Engineer: How does a small binder grip a surface where greasy side chains lie among charged ones? That is the problem at this site on FurA, a bacterial transcriptional regulator.

The target sequence is MVQKREDLVELVRSAGLRITASRVAVLLVLSRSPHVTTDTIIREVNAELGSISSQAVYNVLAAFVAAGLIRRVEPAGSVALYELRVADNHHHVVCRRCAAVRDVDCAVGRRPCLTPADAHGYQLDEAEVTYWGICPSCQEGMESGSRDNRQKMSKHYGSKREGAKPLDQREDRYVR

The starting minibinder is MTKKERIKITLELAVKFDDYYLANKGKASIYILISNFLEEEGIEDLDIYYYFYILMDEKREEYENQ

In silico complex, binder last:
């Protein structure tokens, strides 16, 4: 979702938060890229504003999670990612090979979209589901790996194993 | 406070910000200067923060071209 600065300022206002440069800058970063790490957010906010401490960014993120503006996603064995929280009950699919993350819509339009057989007396309000699998690109890599015996000229990766490289490229490979 | 009263205060703050900006330009992004200015003026009203920020963002190029 691409949003103008004015729309992001309104998001901060609607959450009852004071408008500050760092808060708007964080939302600008998240509006351009889904599923970003804290390190990416810090780097891009500093590119826009200069001289913003990492702690200020951590504080903004914590306040935004608490206010429900953004969602922190931490698939097992992966770094924390942040995304703008949309008013839907969506889940995530994660590639085991390259760690790419994509949104998937809940098949049921209500929260929680999944009900456990026994809620143990809890009043449930949401379900978070992470699906694990192999993304289409990595599926092609497995097929290309079989064909790489023919020495394909896509060896810009050097000596990297295909499985080892995706983690370093995860932040650059975000999709919605 | 009414919306009309908040807009009046916002416009009065804009006049003061002209001098504040000139005294502080180059020290930080204009967006940081906006935030610092409002704190120094003692503004706590969330809607005045909103109106002022929108107004200054619309005028950003005018300030940065000085």
């Amino acid at each position: 979702m691409v949003q103008k600065r004015e729309d992001l300022v309104e998001l901060v206002r609607s959450a009852g938060l004071r408008i500050t440069a760092s808060r708007v800058a964080v939302l600008l970063v998240l509006s351009r890229s889904p599923h970003v790490t804290t390190d990416t957010i810090i780097r891009e906010v500093n590119a826009e504003l200069g001289s913003i401490s990492s702690q200020a960014v951590y504080n903004v993120l914590a306040a935004f999670v608490a206010a429900g503006l953004i969602r922190r996603v931490e698939p097992a064995g992966s770094v924390a990612l942040y995304e703008l929280r949309v008013a839907d009950n969506h889940h995530h699919v994660v590639c085991r090979r390259c760690a790419a993350v994509r949104d998937v819509d809940c098949a049921v339009g209500r929260r929680p979209c999944l009900t456990p057989a026994d809620a143990h007396g809890y009043q449930l309000d949401e379900a978070e589901v992470t699906y694990w699998g192999i993304c289409p690109s990595c599926q092609e890599g497995m097929e290309s790996g079989s064909r790489d015996n023919r020495q394909k000229m896509s060896k810009h990766y050097g000596s990297k194993r295909e499985g080892a490289k995706p983690l370093d490229q995860r932040e650059d490979r975000y999709v919605r | 406070m009414t919306k009309k009263e908040r807009i009046k205060i916002t416009l009065e703050l804009a006049v003061k910000f002209d001098d504040y900006y000139l005294a502080n330009k180059g020290k930080a992004s204009i967006y940081i200067l906006i935030s610092n200015f409002l704190e120094e003026e003692g503004i706590e009203d969330l809607d005045i923060y909103y109106y002022f920020y929108i107004l200054m963002d619309e005028k950003r190029e005018e300030y940065e071209n000085q």

Analyst: Its second and third helices meet target Val9, Ile19, Ala21, Val24 and Leu49, with target Arg5, Arg13 and Arg18 nearby. All structures and binding outcomes here are computed, not measured.

Engineer: Each candidate carries substitutions in the baseline, our best binder so far. Take isoleucine 54 to leucine, where Ile54 rests against target Glu6 and Val9. How does binding compare?

Analyst: It is predicted to improve, so Leu54 enters the baseline. It touches the same two residues, and the contacts don't explain the gain.

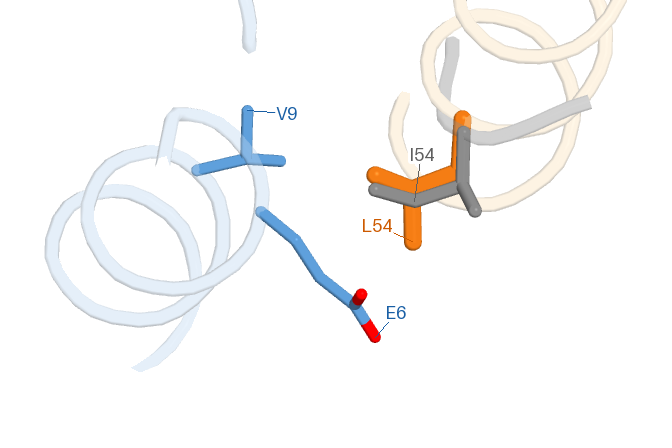
Isoleucine 54 to leucine near Glu6 and Val9, with the old side chain gray, the new orange and target residues blue. These views use one predicted model apiece and draw its polar contacts as dashes; some don't hold up in repeat predictions, and the text doesn't count them.

Engineer: True or false: glutamate 39 to alanine, isoleucine 43 to valine and leucine 46 to alanine together boost affinity. Glu39 has no steady partner, Ile43 grazes target Arg18, and Leu46 lies against Gly16 and Arg18.

Analyst: False; predicted affinity falls sharply, with no reliable placement. Smaller side chains may leave a gap beside Arg18, but no substitution is isolated.

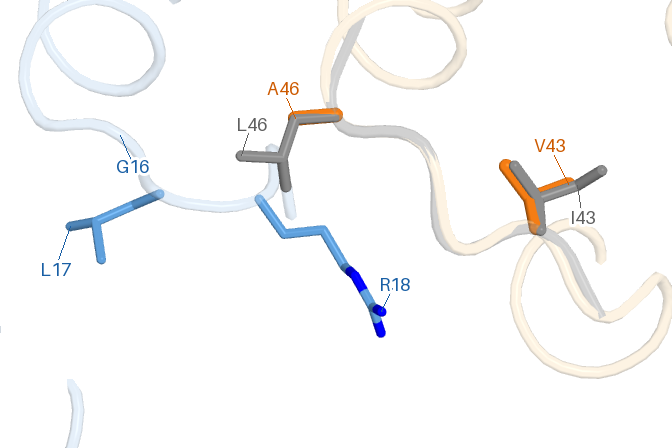
Leucine 46 to alanine and isoleucine 43 to valine, overlaid on the baseline pose near target Gly16 and Arg18.

Engineer: Is tyrosine 31 to glutamine with aspartate 57 to asparagine favourable? Tyr31 hydrogen-bonds to target Arg5 and touches Ala21 and Leu49; Asp57 salt-bridges Arg5.

Analyst: No, modelled binding is far weaker and the pose uncertain. Losing a ring and a charge together plausibly loosens the hold on Arg5.

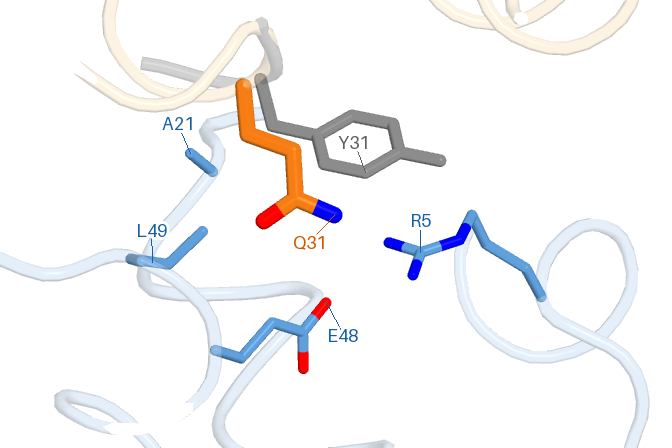
Tyrosine 31 to glutamine, overlaid on the baseline pose near target Arg5, Ala21 and Leu49.

Engineer: What happens with leucine 46 to aspartate alone, beside target Gly16 and Arg18?

Analyst: Predicted binding drops steeply, and no dependable pose emerges. In this background, the charge may not repay the lost packing.

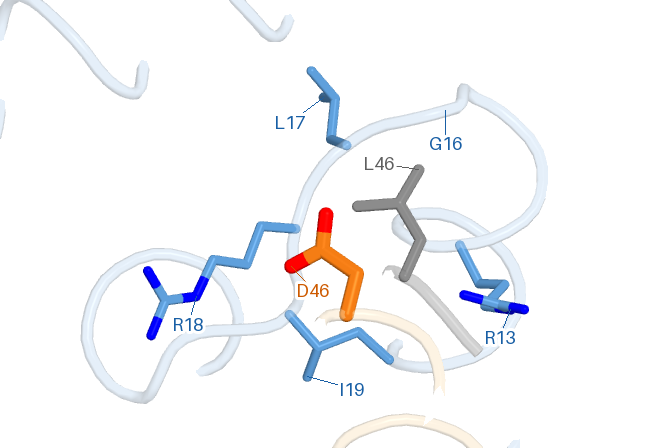
Leucine 46 to aspartate near target Gly16 and Arg18.

Engineer: What's the verdict on isoleucine 32 to leucine, leucine 46 to aspartate and leucine 54 to isoleucine? Ile32 contacts target Ala21 and Leu49, Leu46 meets Gly16 and Arg18, and Leu54 meets Glu6 and Val9.

Analyst: Favourable: predicted binding improves greatly, making this the baseline. Asp46 salt-bridges Arg18, Leu32 keeps Leu49 and Ile54 keeps Val9. Binder Ser29 and Glu44 gain backbone hydrogen bonds to Leu49 and Arg18, though the Asp57 bridge goes. Since Asp46 fares badly alone, its value apparently depends on the accompanying substitutions.

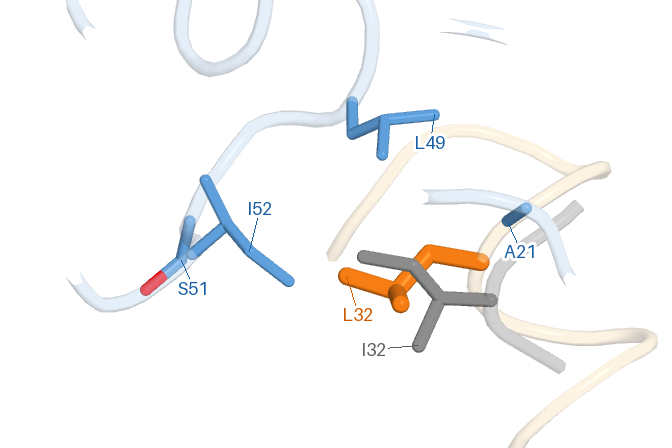
Isoleucine 32 to leucine near target Ala21, Leu49 and Ile52.

Engineer: Asp47 salt-bridges target Arg13. How does aspartate 47 to tyrosine compare?

Analyst: Computed binding is far worse, without a trustworthy pose. A bulky neutral ring probably cannot replace that charge pair.

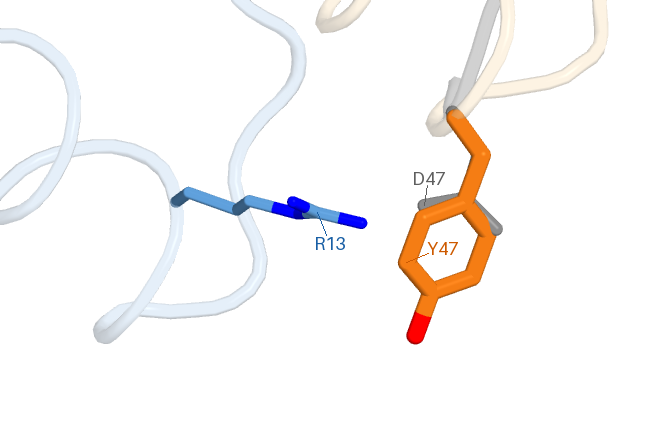
Aspartate 47 to tyrosine, overlaid on the baseline pose near target Arg13.

Engineer: True or false: lysine 4 to glutamate with serine 35 to aspartate raises affinity. Lys4 has no steady partner; Ser35 hydrogen-bonds to the backbone of target Ala21.

Analyst: False; predicted affinity stays level, and the baseline stands. Asp35 keeps that bond and nestles against Thr20 and Ala21, but lost hydrogen bonds from binder Ser29 and Tyr53 may offset this.

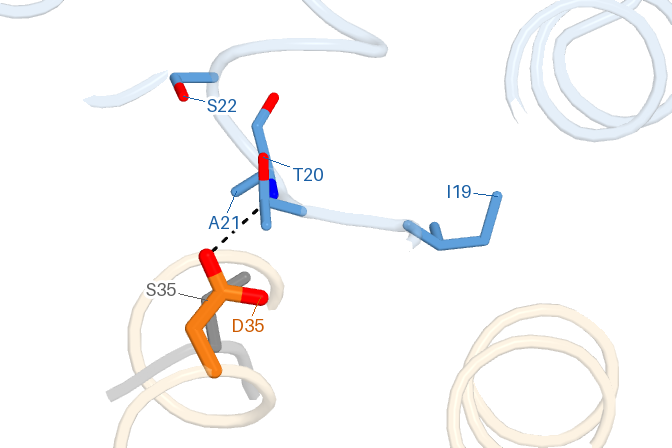
Serine 35 to aspartate near target Thr20 and Ala21.

Engineer: Is glutamate 44 to arginine favourable? Glu44 bonds to target Arg18 through its backbone.

Analyst: No, predicted binding is much weaker, with no settled pose. A backbone bond needs no particular side chain, so repulsion between the arginines is a plausible cause.

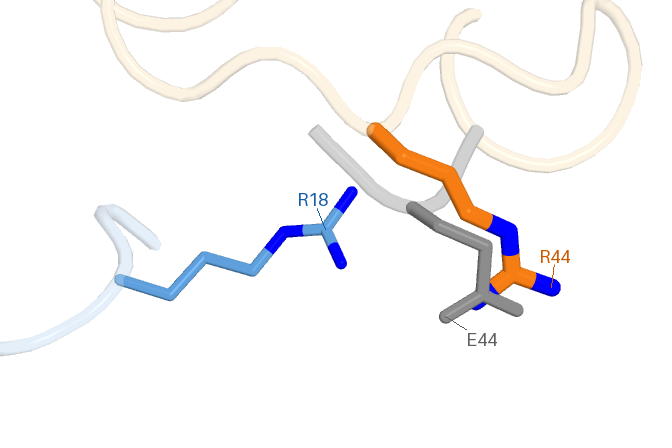
Glutamate 44 to arginine near target Arg18.

Engineer: What happens with alanine 28 to asparagine, leucine 32 to glutamine and glutamate 44 to glutamine? Ala28 brushes target Leu49, Leu32 leans on it, and Glu44 holds Arg18.

Analyst: Modelled binding goes down. Gln44 keeps the backbone bond, while Asn28 and Gln32 only skim the target. Weaker hydrophobic packing on Leu49 may contribute.

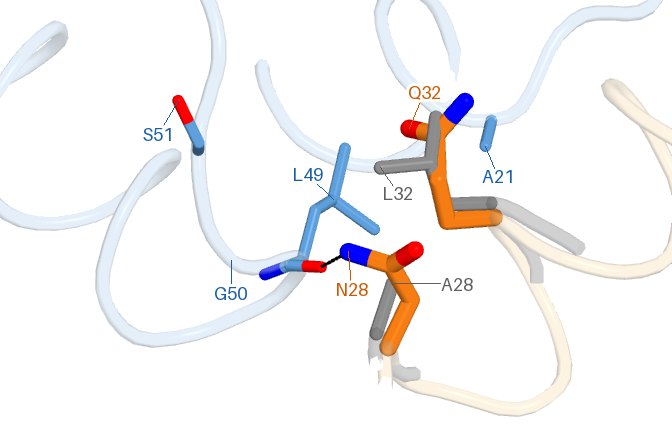
Leucine 32 to glutamine and alanine 28 to asparagine near target Ala21 and Leu49.

Engineer: What's the verdict on serine 35 to aspartate with glutamate 58 to lysine? Ser35 bonds to target Ala21; Glu58 has no steady contact.

Analyst: Favourable: predicted binding improves, and both join the baseline. Asp35 again adds packing on Thr20 and Ala21, and binder Asp57 regains its bridge to Arg5. Lys58 has no steady partner, yet Asp35's earlier pairing is neutral, so neither earns sole credit.

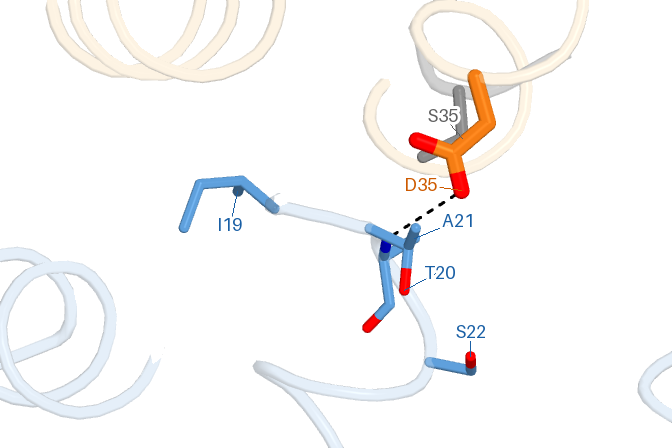
Serine 35 to aspartate beside target Thr20 and Ala21.

Engineer: How does alanine 28 to leucine, leucine 32 to isoleucine and tyrosine 49 to leucine compare? Ala28 grazes target Leu49, Leu32 now covers Ala21, Leu49 and Ile52, and Tyr49 lies on Arg18.

Analyst: It is expected to bind worse. Position 28 loses contact, Ile32 reaches only target Leu49, and binder position 49 still meets Arg18. Side-chain shape may matter even among hydrophobic residues.

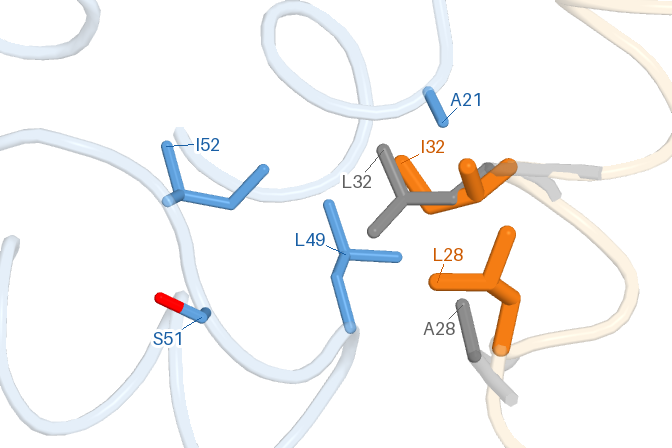
Leucine 32 to isoleucine and alanine 28 to leucine near target Ala21, Leu49 and Ile52.

Engineer: True or false: aspartate 46 to glutamate with tyrosine 53 to serine boosts affinity. Asp46 bridges target Arg18; Tyr53 hydrogen-bonds to Arg5 and covers Val9, Ile19 and Val24.

Analyst: False; computed affinity plunges. Glu46 keeps the bridge, while Ser53 scarcely reaches the target, suggesting the missing ring is the larger cost.

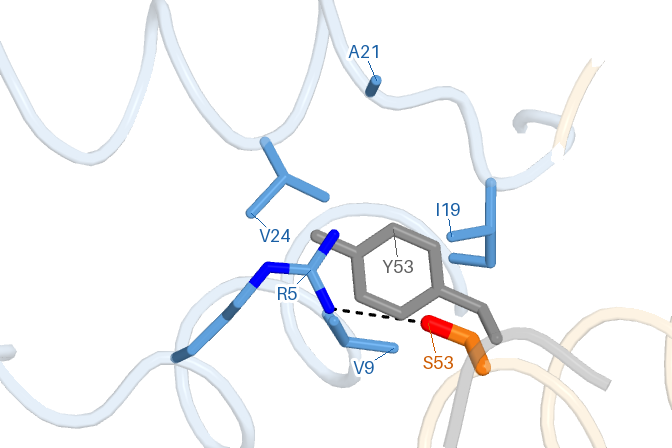
Tyrosine 53 to serine near target Arg5, Val9, Ile19 and Val24.

Engineer: Is lysine 25 to arginine favourable, at a loop position without steady target contact?

Analyst: It is predicted to be neutral and isn't kept. Arg25 finds no partner either.

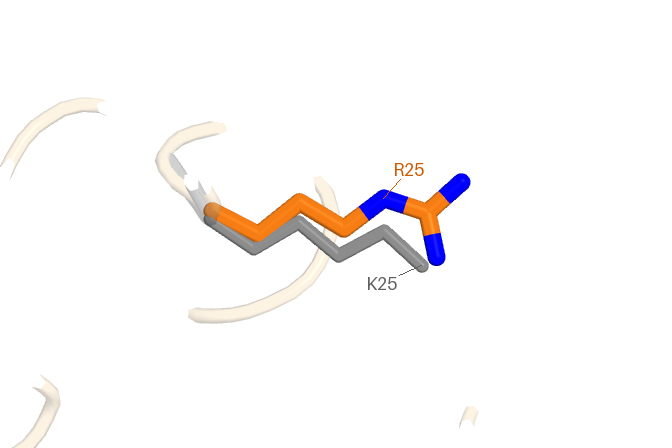
Lysine 25 to arginine, with no target residue nearby.

Engineer: What happens with arginine 60 to lysine, off the interface in the third helix?

Analyst: Modelled binding stays put, as does the baseline. Lys60 keeps the charge and remains out of contact.

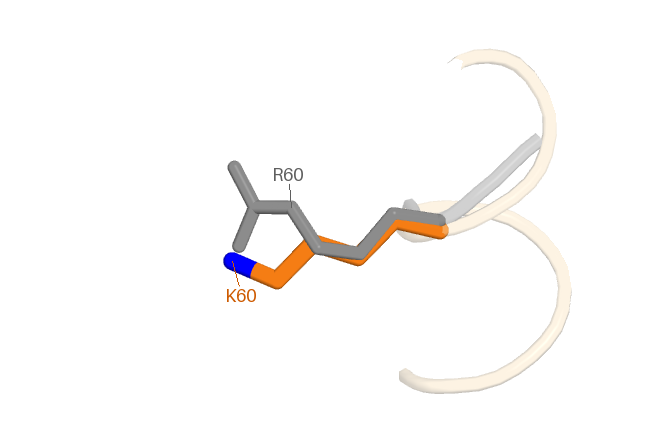
Arginine 60 to lysine, with no target residue in range.

Engineer: And the verdict on arginine 6 to lysine, in the first helix and also without a partner?

Analyst: Neutral in prediction, so Arg6 stays. The target probably senses neither side chain.

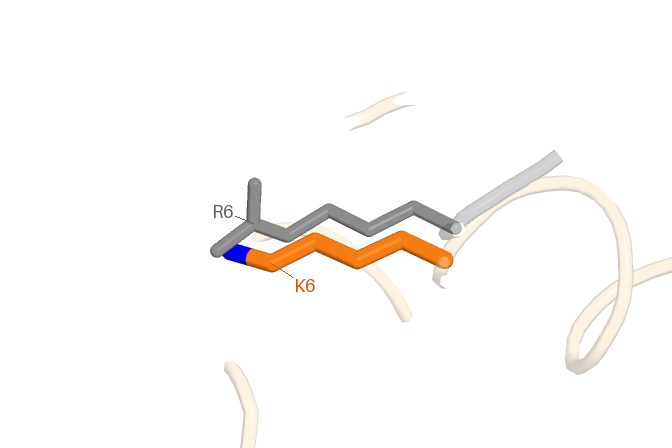
Arginine 6 to lysine, away from the target.

Engineer: How does isoleucine 7 to leucine, alanine 28 to glycine and leucine 32 to glutamate compare? Ile7 has no partner, Ala28 brushes target Leu49, and Leu32 spans Ala21, Leu49 and Ile52.

Analyst: Predicted binding is worse. Glu32 retains only Leu49, Leu7 and Gly28 make no steady contact, and binder Ser29 loses its backbone bond. A charge probably suits this greasy patch poorly.

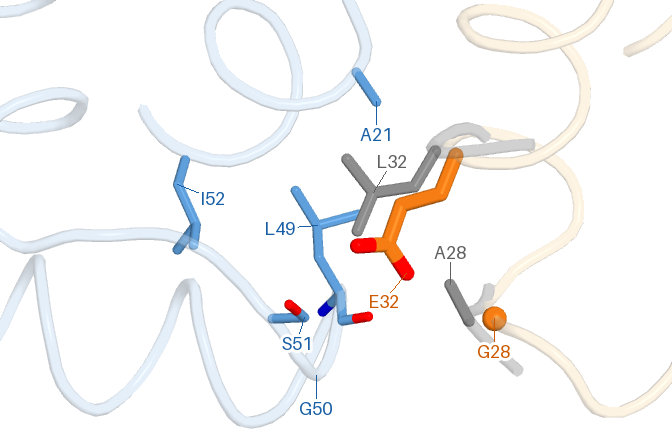
Leucine 32 to glutamate and alanine 28 to glycine near target Ala21, Leu49 and Ile52.

Engineer: True or false: tyrosine 50 to glutamate, tyrosine 53 to phenylalanine and isoleucine 54 to methionine raise affinity. Tyr50 touches target Val9, Arg13 and Ile19 and hydrogen-bonds to Glu10; Tyr53 bonds to Arg5 and covers the hydrophobic patch; Ile54 meets Val9.

Analyst: False; predicted affinity falls a long way. Glu50 bridges Arg13 and Met54 adds Glu6, but both tyrosine hydrogen bonds vanish. Those losses, or placing an acid near Glu10, may outweigh the gains.

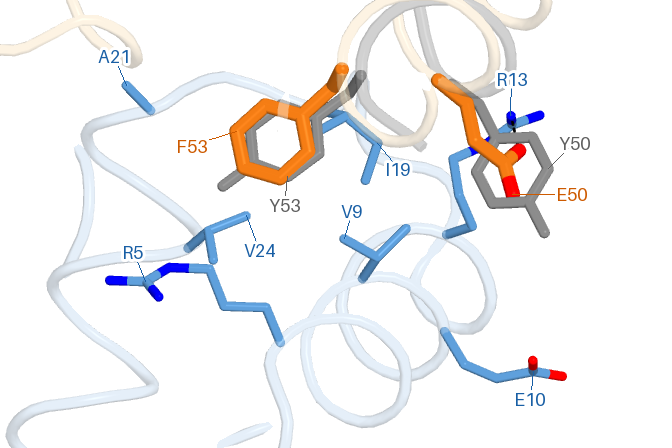
Tyrosine 53 to phenylalanine and tyrosine 50 to glutamate near target Arg5, Val9, Glu10 and Arg13.

Engineer: Is serine 29 to proline with tyrosine 53 to isoleucine favourable? Ser29 pairs backbone to backbone with target Leu49; Tyr53 spans Arg5, Val9, Ile19 and Val24.

Analyst: No, computed binding is far weaker and the placement unreliable. Proline lacks a backbone amide hydrogen and isoleucine lacks tyrosine's reach; either could matter.

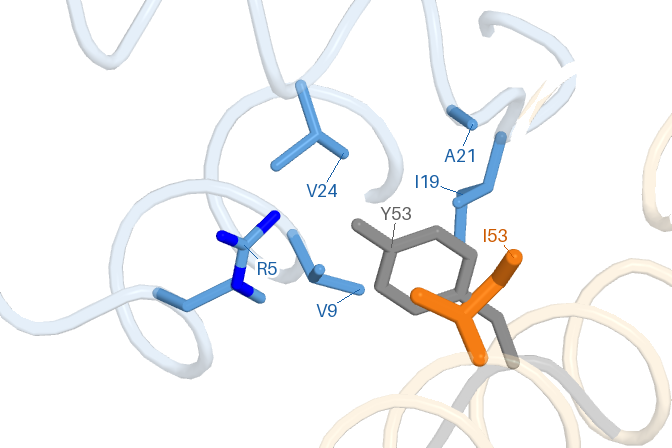
Tyrosine 53 to isoleucine, overlaid on the baseline pose near target Arg5, Val9, Ile19 and Val24.

Engineer: Which design comes out best?

Analyst: The one carrying Leu32, Asp35, Asp46 and Lys58, confidently placed and predicted to bind far better than the start.

Its sequence is MTKKERIKITLELAVKFDDYYLANKGKASIYLLIDNFLEEEGIEDDDIYYYFYILMDKKREEYENQ

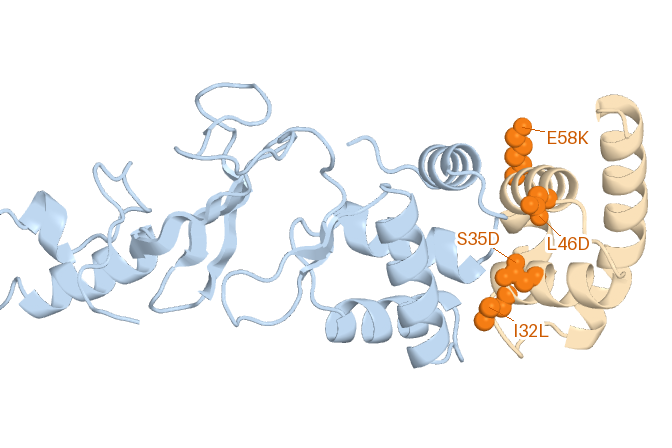
The final complex, with the target pale blue, the binder pale orange and side chains differing from the start as orange spheres.

Engineer: So what does this target want from a binder?

Analyst: The predictions favor tyrosines at binder positions 31, 50 and 53, combining packing with hydrogen bonds to target Arg5 and Glu10. Leucine at 32 covers target Ala21, Leu49 and Ile52, and a hydrophobic residue at 54 meets Val9. Aspartates at 47 and 57, and at 46 in a suitable background, pair with target Arg13, Arg5 and Arg18 respectively. Binder Ser29, Asp35 and Glu44 add hydrogen bonds involving backbone atoms.

The predictions argue against positive charge at binder position 44 and tyrosine at 47. Less certainly, because those substitutions come in groups, avoid polar residues at 32 and replacing the three tyrosines. Conservative swaps away from the interface offer no predicted gain.